Student: One arginine on this KTSC domain-containing protein from Comamonadaceae meets both chains of our antibody Fv. The target sequence is: MHYDKSLHRDHVKSEAVRSIGYDEREWVLQVRFNNGKLYNYFRVPPHEFHALRGAESIGAYLNREIKPYYEYEEAETEASGG

The starting design is: VH: EVQLQESGPSLVKPSQTLSLTCSVTGDSITSDFWSWIRKFPGNKLEYMGYILSSGTAFYHPSLKSRISITRDTSKNQYYLQLNSVTTEDTATYYCASGNGDVWGAGTTVTVSS VL: DIVLTQSPATLSVTPGDSVSLSCRASQSISNLLHWYQQKSHESPRLLIKYATTLESGIPSRFSGSGSGTDFTLSINSVETEDFGMYFCQQPMGARDTFGGGTKLEIK

Modelled complex:
Amino acid sequence: MHYDKSLHRDHVKSEAVRSIGYDEREWVLQVRFNNGKLYNYFRVPPHEFHALRGAESIGAYLNREIKPYYEYEEAETEASGG
Amino acid sequence: EVQLQESGPSLVKPSQTLSLTCSVTGDSITSDFWSWIRKFPGNKLEYMGYILSSGTAFYHPSLKSRISITRDTSKNQYYLQLNSVTTEDTATYYCASGNGDVWGAGTTVTVSS
Amino acid sequence: DIVLTQSPATLSVTPGDSVSLSCRASQSISNLLHWYQQKSHESPRLLIKYATTLESGIPSRFSGSGSGTDFTLSINSVETEDFGMYFCQQPMGARDTFGGGTKLEIK
């Protein structure tokens, strides 16, 4: 069973990342990439999300500090809603 | 205060399904994520998997083919099901809160003919 | 999978001694490491989270240090209630792993 919630995401200035969102209850980081793909990163503690959000380069931080340490999977593309 | 209590059989035969219940009191299971962990004879701990408040579950790859973690929010319980058990599944099984700050007392399950 | 190697396997001490327990990760895990105590016939008890943060209600004689691959749990002036097993854990998703443990016992 996969995480299928769509989170509120804030746009960021990054060559690779369009927006990031965070579920504080589930500890899920959701990332929309500029290529349109959507990824969920699991069991990401709040302090790590805040570090990512405040990073000088969000893309570099994600590749260096998130991807190697947290389980993740591609999410389904969000459906256009009414 | 949050408390967790494991319940289920203490003896299961090889090839059968092990089913355990974790009852949570003092908080809603929708407020956190919840884990199953087991301790083998010889003091080796193994993380088995976890379930999010949404009902989404994630499993250790070595168990993925035979493990299921589910929940019932109306009973404030979550469950472990481990299929096709062998004597190597003999262990003390614990439920725990996602951060690991609250654990149940543990329930010892022996797999034997 | 990430392997956590704890050393020593057994540490025999007299109450009042100060001790350090080692946990080494097979690859860098940043500060993503927790320490647990487990006494006979009890469930594990969280002591330290994220390498250095003391859990509420844990005596200040316990402390954690390290990052990356090398982590230490220190107990300043061991008390009789401190004897038991100590485990480190890296809490990263479903591949979450524990070390093999260190037994702290009375000399």

How is that arginine held?

Tutor: Numbering each chain sequentially, it is R43; residues without VH or VL belong to the target. VH F33 and VH Y50 pack against it, VH Y47 and the VL G93 backbone hydrogen-bond to it, and VL D96 forms a salt bridge. Every structure and outcome here comes from computational prediction, not measurement. Each candidate is compared with the working design, the best so far.

Student: Does VH F58H weaken binding?

Tutor: Yes, it is predicted to. VH F58 rests against F42, whereas the histidine candidate has no reliable pose. A smaller, more polar ring probably suits that greasy contact less well.

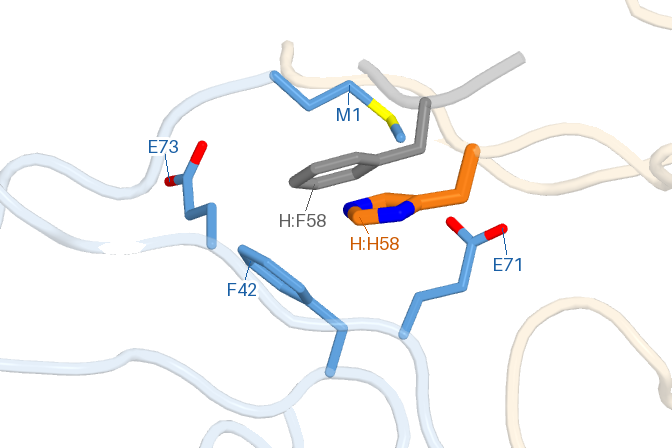
VH F58H near target F42 and E71, with the old side chain gray, the new one orange and target residues blue. These views use one predicted model apiece and draw its polar contacts as dashes; the description keeps to bonds found in a majority of the models.

Student: How does VH S53Q look for binding?

Tutor: Poor; predicted binding deteriorates. The serine hydrogen-bonds to E26 through both backbone and side chain. Glutamine leaves the docking uncertain, perhaps being too long for such close pairing.

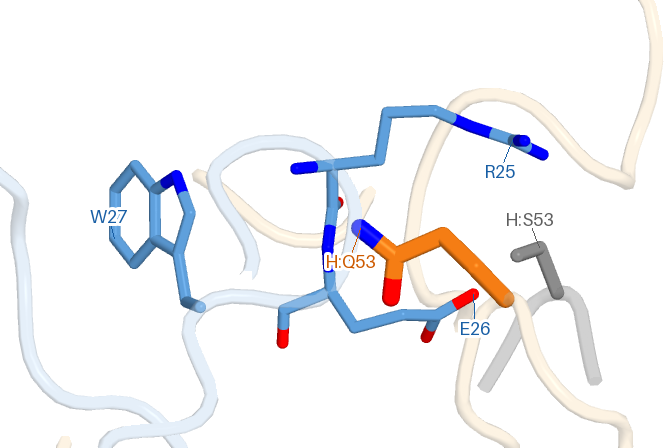
VH S53Q, overlaid on the earlier pose, beside target R25, E26 and W27.

Student: Assume VL G93L is introduced. Is binding predicted to drop?

Tutor: Yes, and the complex becomes uncertain. Glycine offers its backbone to R43, and leucine may crowd that approach or restrict the loop's shape.

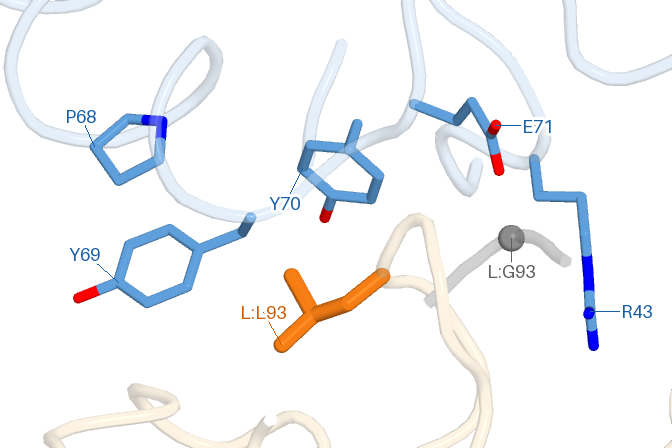
VL G93L, overlaid on the earlier pose, near target R43, Y69 and E71.

Student: Is VH G98L a gain-of-affinity mutation?

Tutor: No, it reduces predicted affinity. This glycine only grazes R43, yet leucine yields no trustworthy pose. There may be little spare room here.

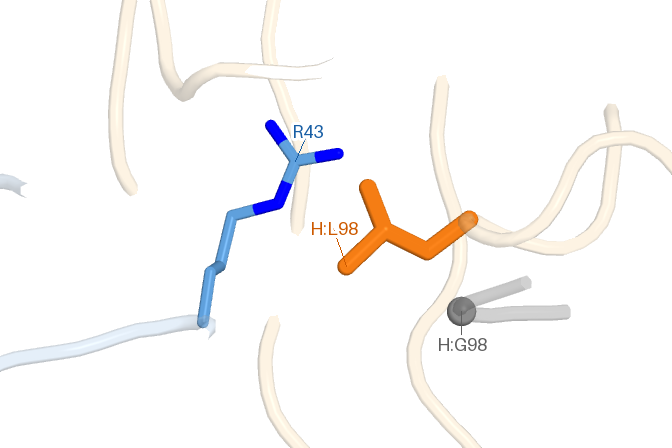
VH G98L beside target R43.

Student: Can you tell me whether VH F33Y improves affinity?

Tutor: Computed affinity drops. The phenylalanine lies against W27 and R43, and adding a hydroxyl leaves the model unsure of the arrangement. That suggests a snug site unsuited to a polar tip.

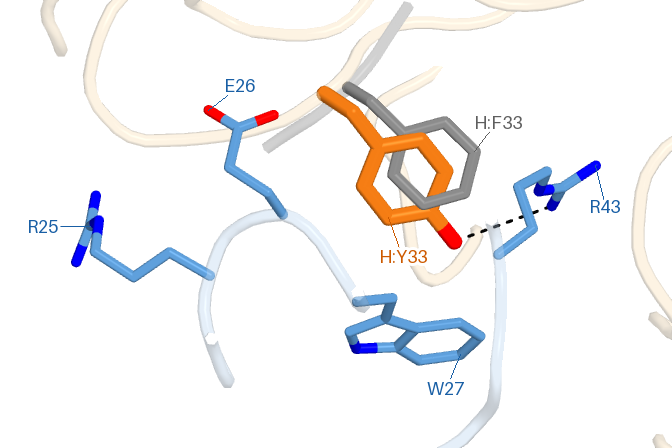
VH F33Y near target E26, W27 and R43.

Student: Does VH F33W weaken binding?

Tutor: Yes, in the prediction, again without a dependable pose. Both larger rings fare worse, so the space by W27 and R43 seems sized for phenylalanine.

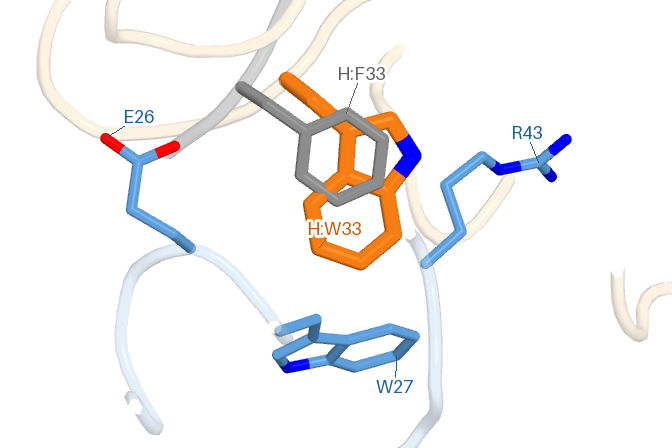
VH F33W near target E26, W27 and R43.

Student: How does VL M92W look?

Tutor: Unfavorable; modelled binding declines. Methionine leans on Y69, while the tryptophan candidate cannot be placed with confidence. A rigid ring may fit less readily than a flexible chain.

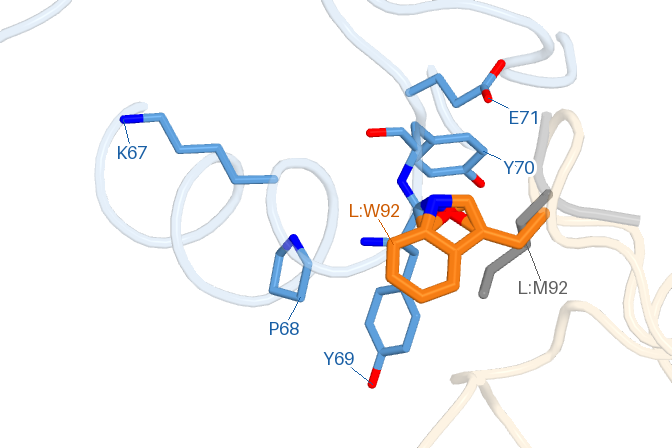
VL M92W near target P68, Y69 and Y70.

Student: Suppose we make VL D96E. Is binding predicted to drop?

Tutor: No, it stays about level. Glutamate keeps the salt bridge to R43, so either acid appears to serve. The VH G98 backbone also bonds to R43, and VL I2 and VL Q27 reach Y69, without net benefit. The working design retains aspartate.

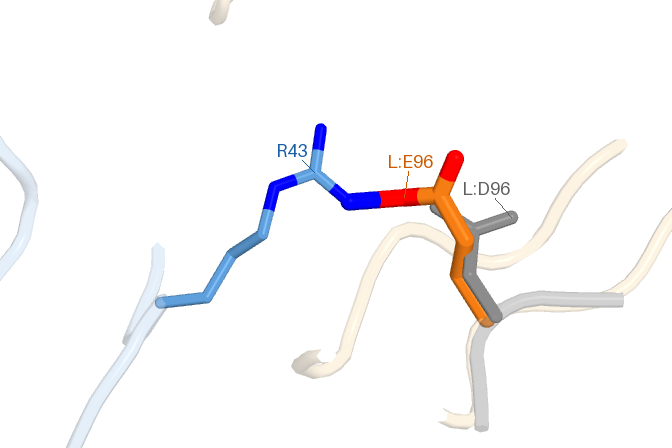
VL D96E and target R43, with the old binder overlaid on the new pose.

Student: Does VL R95L gain affinity?

Tutor: No, it is expected to lose affinity. The arginine only brushes E71, but leucine leaves the pose in doubt. Losing a positive charge near that acid could be responsible.

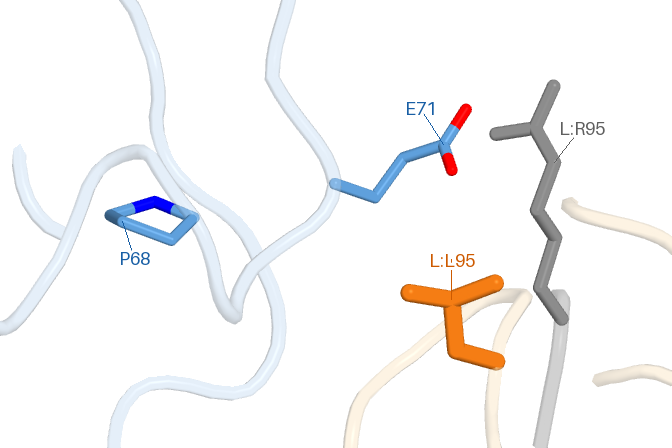
VL R95L near target P68 and E71.

Student: Tell me whether VL D96S improves affinity.

Tutor: No, predicted affinity falls, and no convincing complex emerges. Serine cannot form the salt bridge to R43. Since glutamate is tolerated, negative charge is probably what matters.

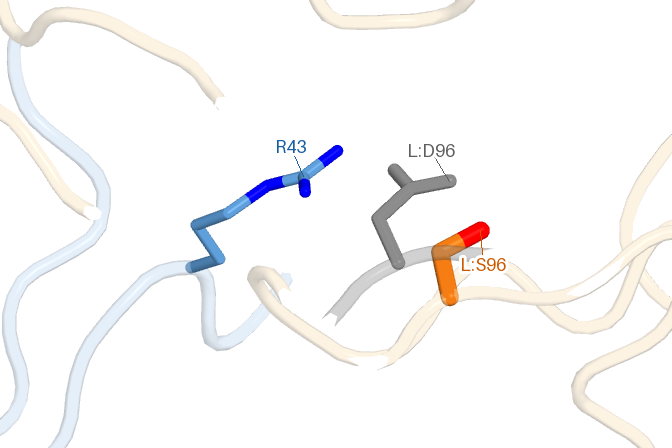
VL D96S beside target R43.

Student: Does VL Y50I weaken binding?

Tutor: No, it greatly strengthens predicted binding. Tyrosine packs against P45 and H47; isoleucine keeps only H47. Meanwhile VH Y50 gains F42, VH T56 bonds to the M1 backbone, and VL I2 meets Y69. Perhaps the compact side chain lets the whole Fv settle better. This becomes the working design.

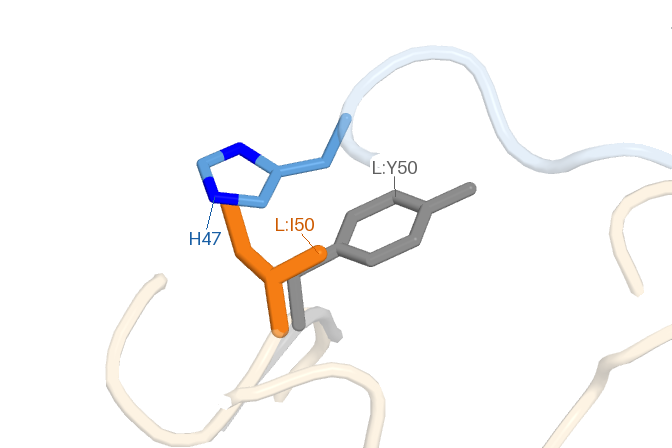
VL Y50I and target H47, with the old binder overlaid on the new pose.

Student: How does VL M92F look for binding?

Tutor: Poor; computed binding worsens. Methionine now touches both Y69 and Y70, but phenylalanine keeps only Y70. New bonds form to R25 and the H2 backbone, while contacts with F42, M1 and P45 disappear. As with tryptophan, a ring seems less adaptable here.

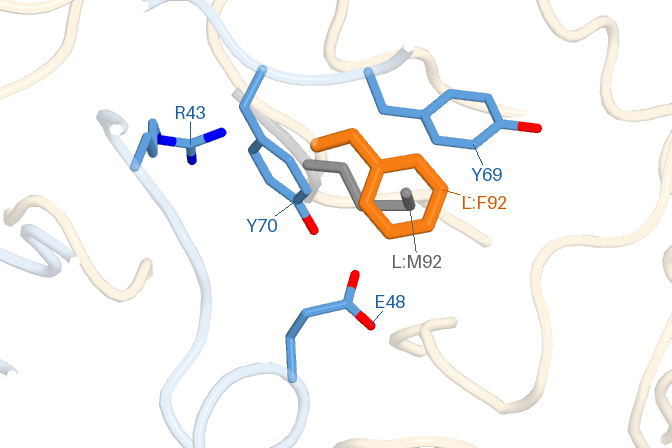
VL M92F near target R43, Y69 and Y70.

Student: Assume we introduce VH D32F. Is binding predicted to drop?

Tutor: Yes, it is. Both side chains make only glancing contact with R25 and E26, so the contacts don't explain the loss.

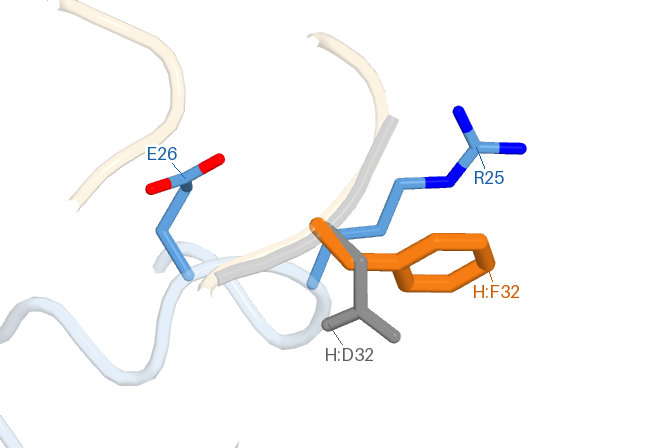
VH D32F beside target R25 and E26.

Student: Is VH F33E a gain-of-affinity mutation?

Tutor: No, predicted affinity falls sharply, with no credible pose. The ring's packing on E26, W27 and R43 is given up. An acid might pair with R43, but it would also sit near E26. Together with tyrosine and tryptophan, this points to a need for a nonpolar ring of limited size.

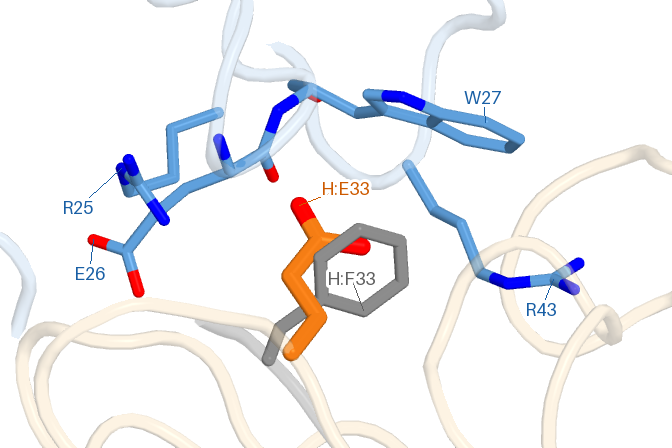
VH F33E, overlaid on the earlier pose, near target E26, W27 and R43.

Student: Can you say whether VL P91F improves affinity?

Tutor: Yes, modelled affinity improves. Proline contributes a backbone hydrogen bond to R43; phenylalanine instead packs against W27, R43 and P45. VH F58 gains M1, VL S30 gains Y69 and VL L32 gains Y70, although VH Y47 lets go of R43 and VH Y50 of F42. The broader packing likely outweighs those losses, and the mutation joins VL Y50I in the working design.

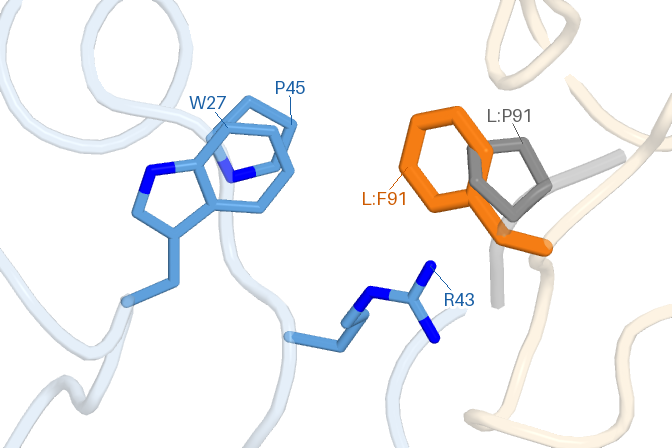
VL P91F with target W27, R43 and P45, the old binder overlaid on the new pose.

Student: Does VH N99L weaken binding?

Tutor: Yes, according to the prediction. Asparagine touches W27, and leucine reaches R43 as well, but VL F91 loses its contact with R43. The two may compete for the same surface.

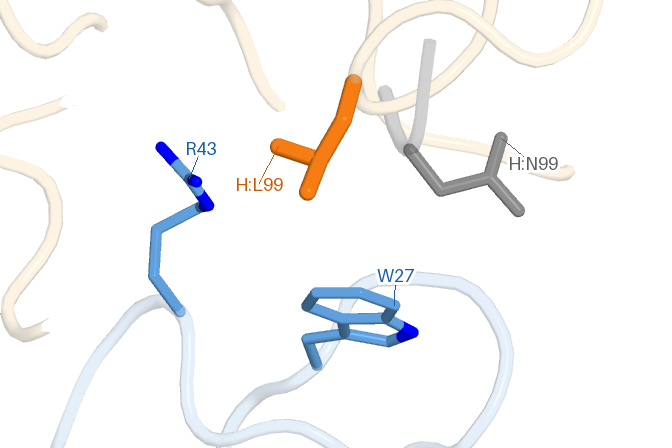
VH N99L beside target W27 and R43.

Student: How does VH F58Y look?

Tutor: Very poor; predicted binding deteriorates greatly. Phenylalanine now packs against M1 and F42, and tyrosine leaves the binding mode unresolved. Histidine also fares worse, so this spot seems to dislike polar atoms on the ring.

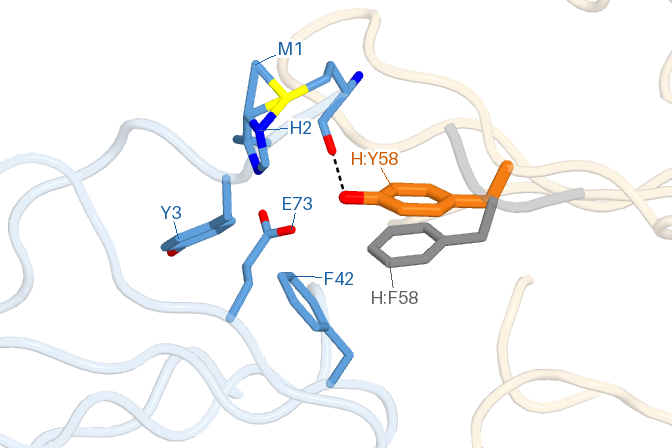
VH F58Y near target M1, H2 and F42.

Student: Suppose we make VL I29R. Is binding predicted to drop?

Tutor: No, it is predicted to rise. Isoleucine scarcely reaches Y69, whereas the longer arginine hydrogen-bonds to its backbone. VH Y47 regains R43, and the backbones of VH F33 and VH S54 bond to R25 and E26 respectively. VH T56 loses its bond to H2, VH F58 leaves M1, and VL M92 leaves Y69. The added hydrogen bonds plausibly tip the balance, and the working design takes this mutation.

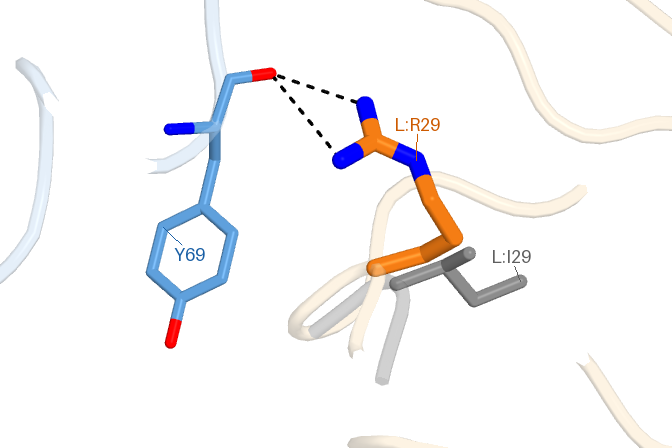
VL I29R beside target Y69.

Student: Which design comes out best overall?

Tutor: The one combining VL Y50I, VL P91F and VL I29R. Its modelled interface is confident, and its predicted binding is far better than at the start. Its sequence is: VH: EVQLQESGPSLVKPSQTLSLTCSVTGDSITSDFWSWIRKFPGNKLEYMGYILSSGTAFYHPSLKSRISITRDTSKNQYYLQLNSVTTEDTATYYCASGNGDVWGAGTTVTVSS VL: DIVLTQSPATLSVTPGDSVSLSCRASQSRSNLLHWYQQKSHESPRLLIKIATTLESGIPSRFSGSGSGTDFTLSINSVETEDFGMYFCQQFMGARDTFGGGTKLEIK

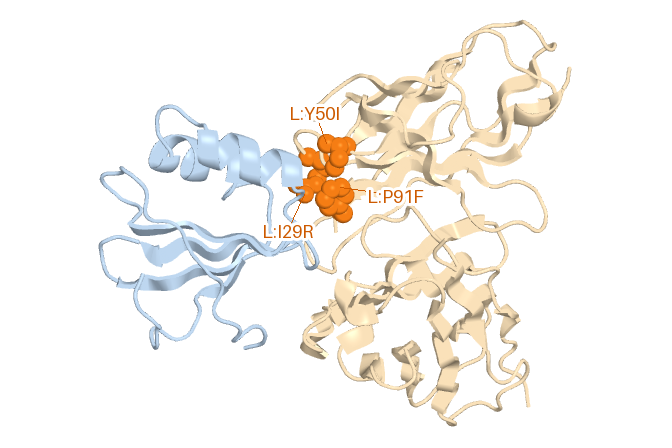
The final complex, with the target pale blue, the binder pale orange and side chains that differ from the start as orange spheres.

Student: So what does this target want from a binder?

Tutor: The predictions favor surrounding R43 with an acid at VL 96, phenylalanines at VH 33 and VL 91 that also cover W27, and hydrogen bonds from VH Y47 and the VL G93 backbone. Around that center, they favor phenylalanine at VH 58 against F42, a short serine at VH 53 for E26, and compact isoleucine at VL 50 by P45 and H47. Arginine suits VL 29, where it reaches the Y69 backbone, and VL 95, where it forms a salt bridge with E71 in the final model.

They argue against polar or larger replacements for VH F33 and VH F58, aromatic rings at VH 32 and VL 92, and removing the charge at VL 95 or VL 96. They also disfavor leucine at VL 93, VH 98 and VH 99, where the space around R43 appears already taken.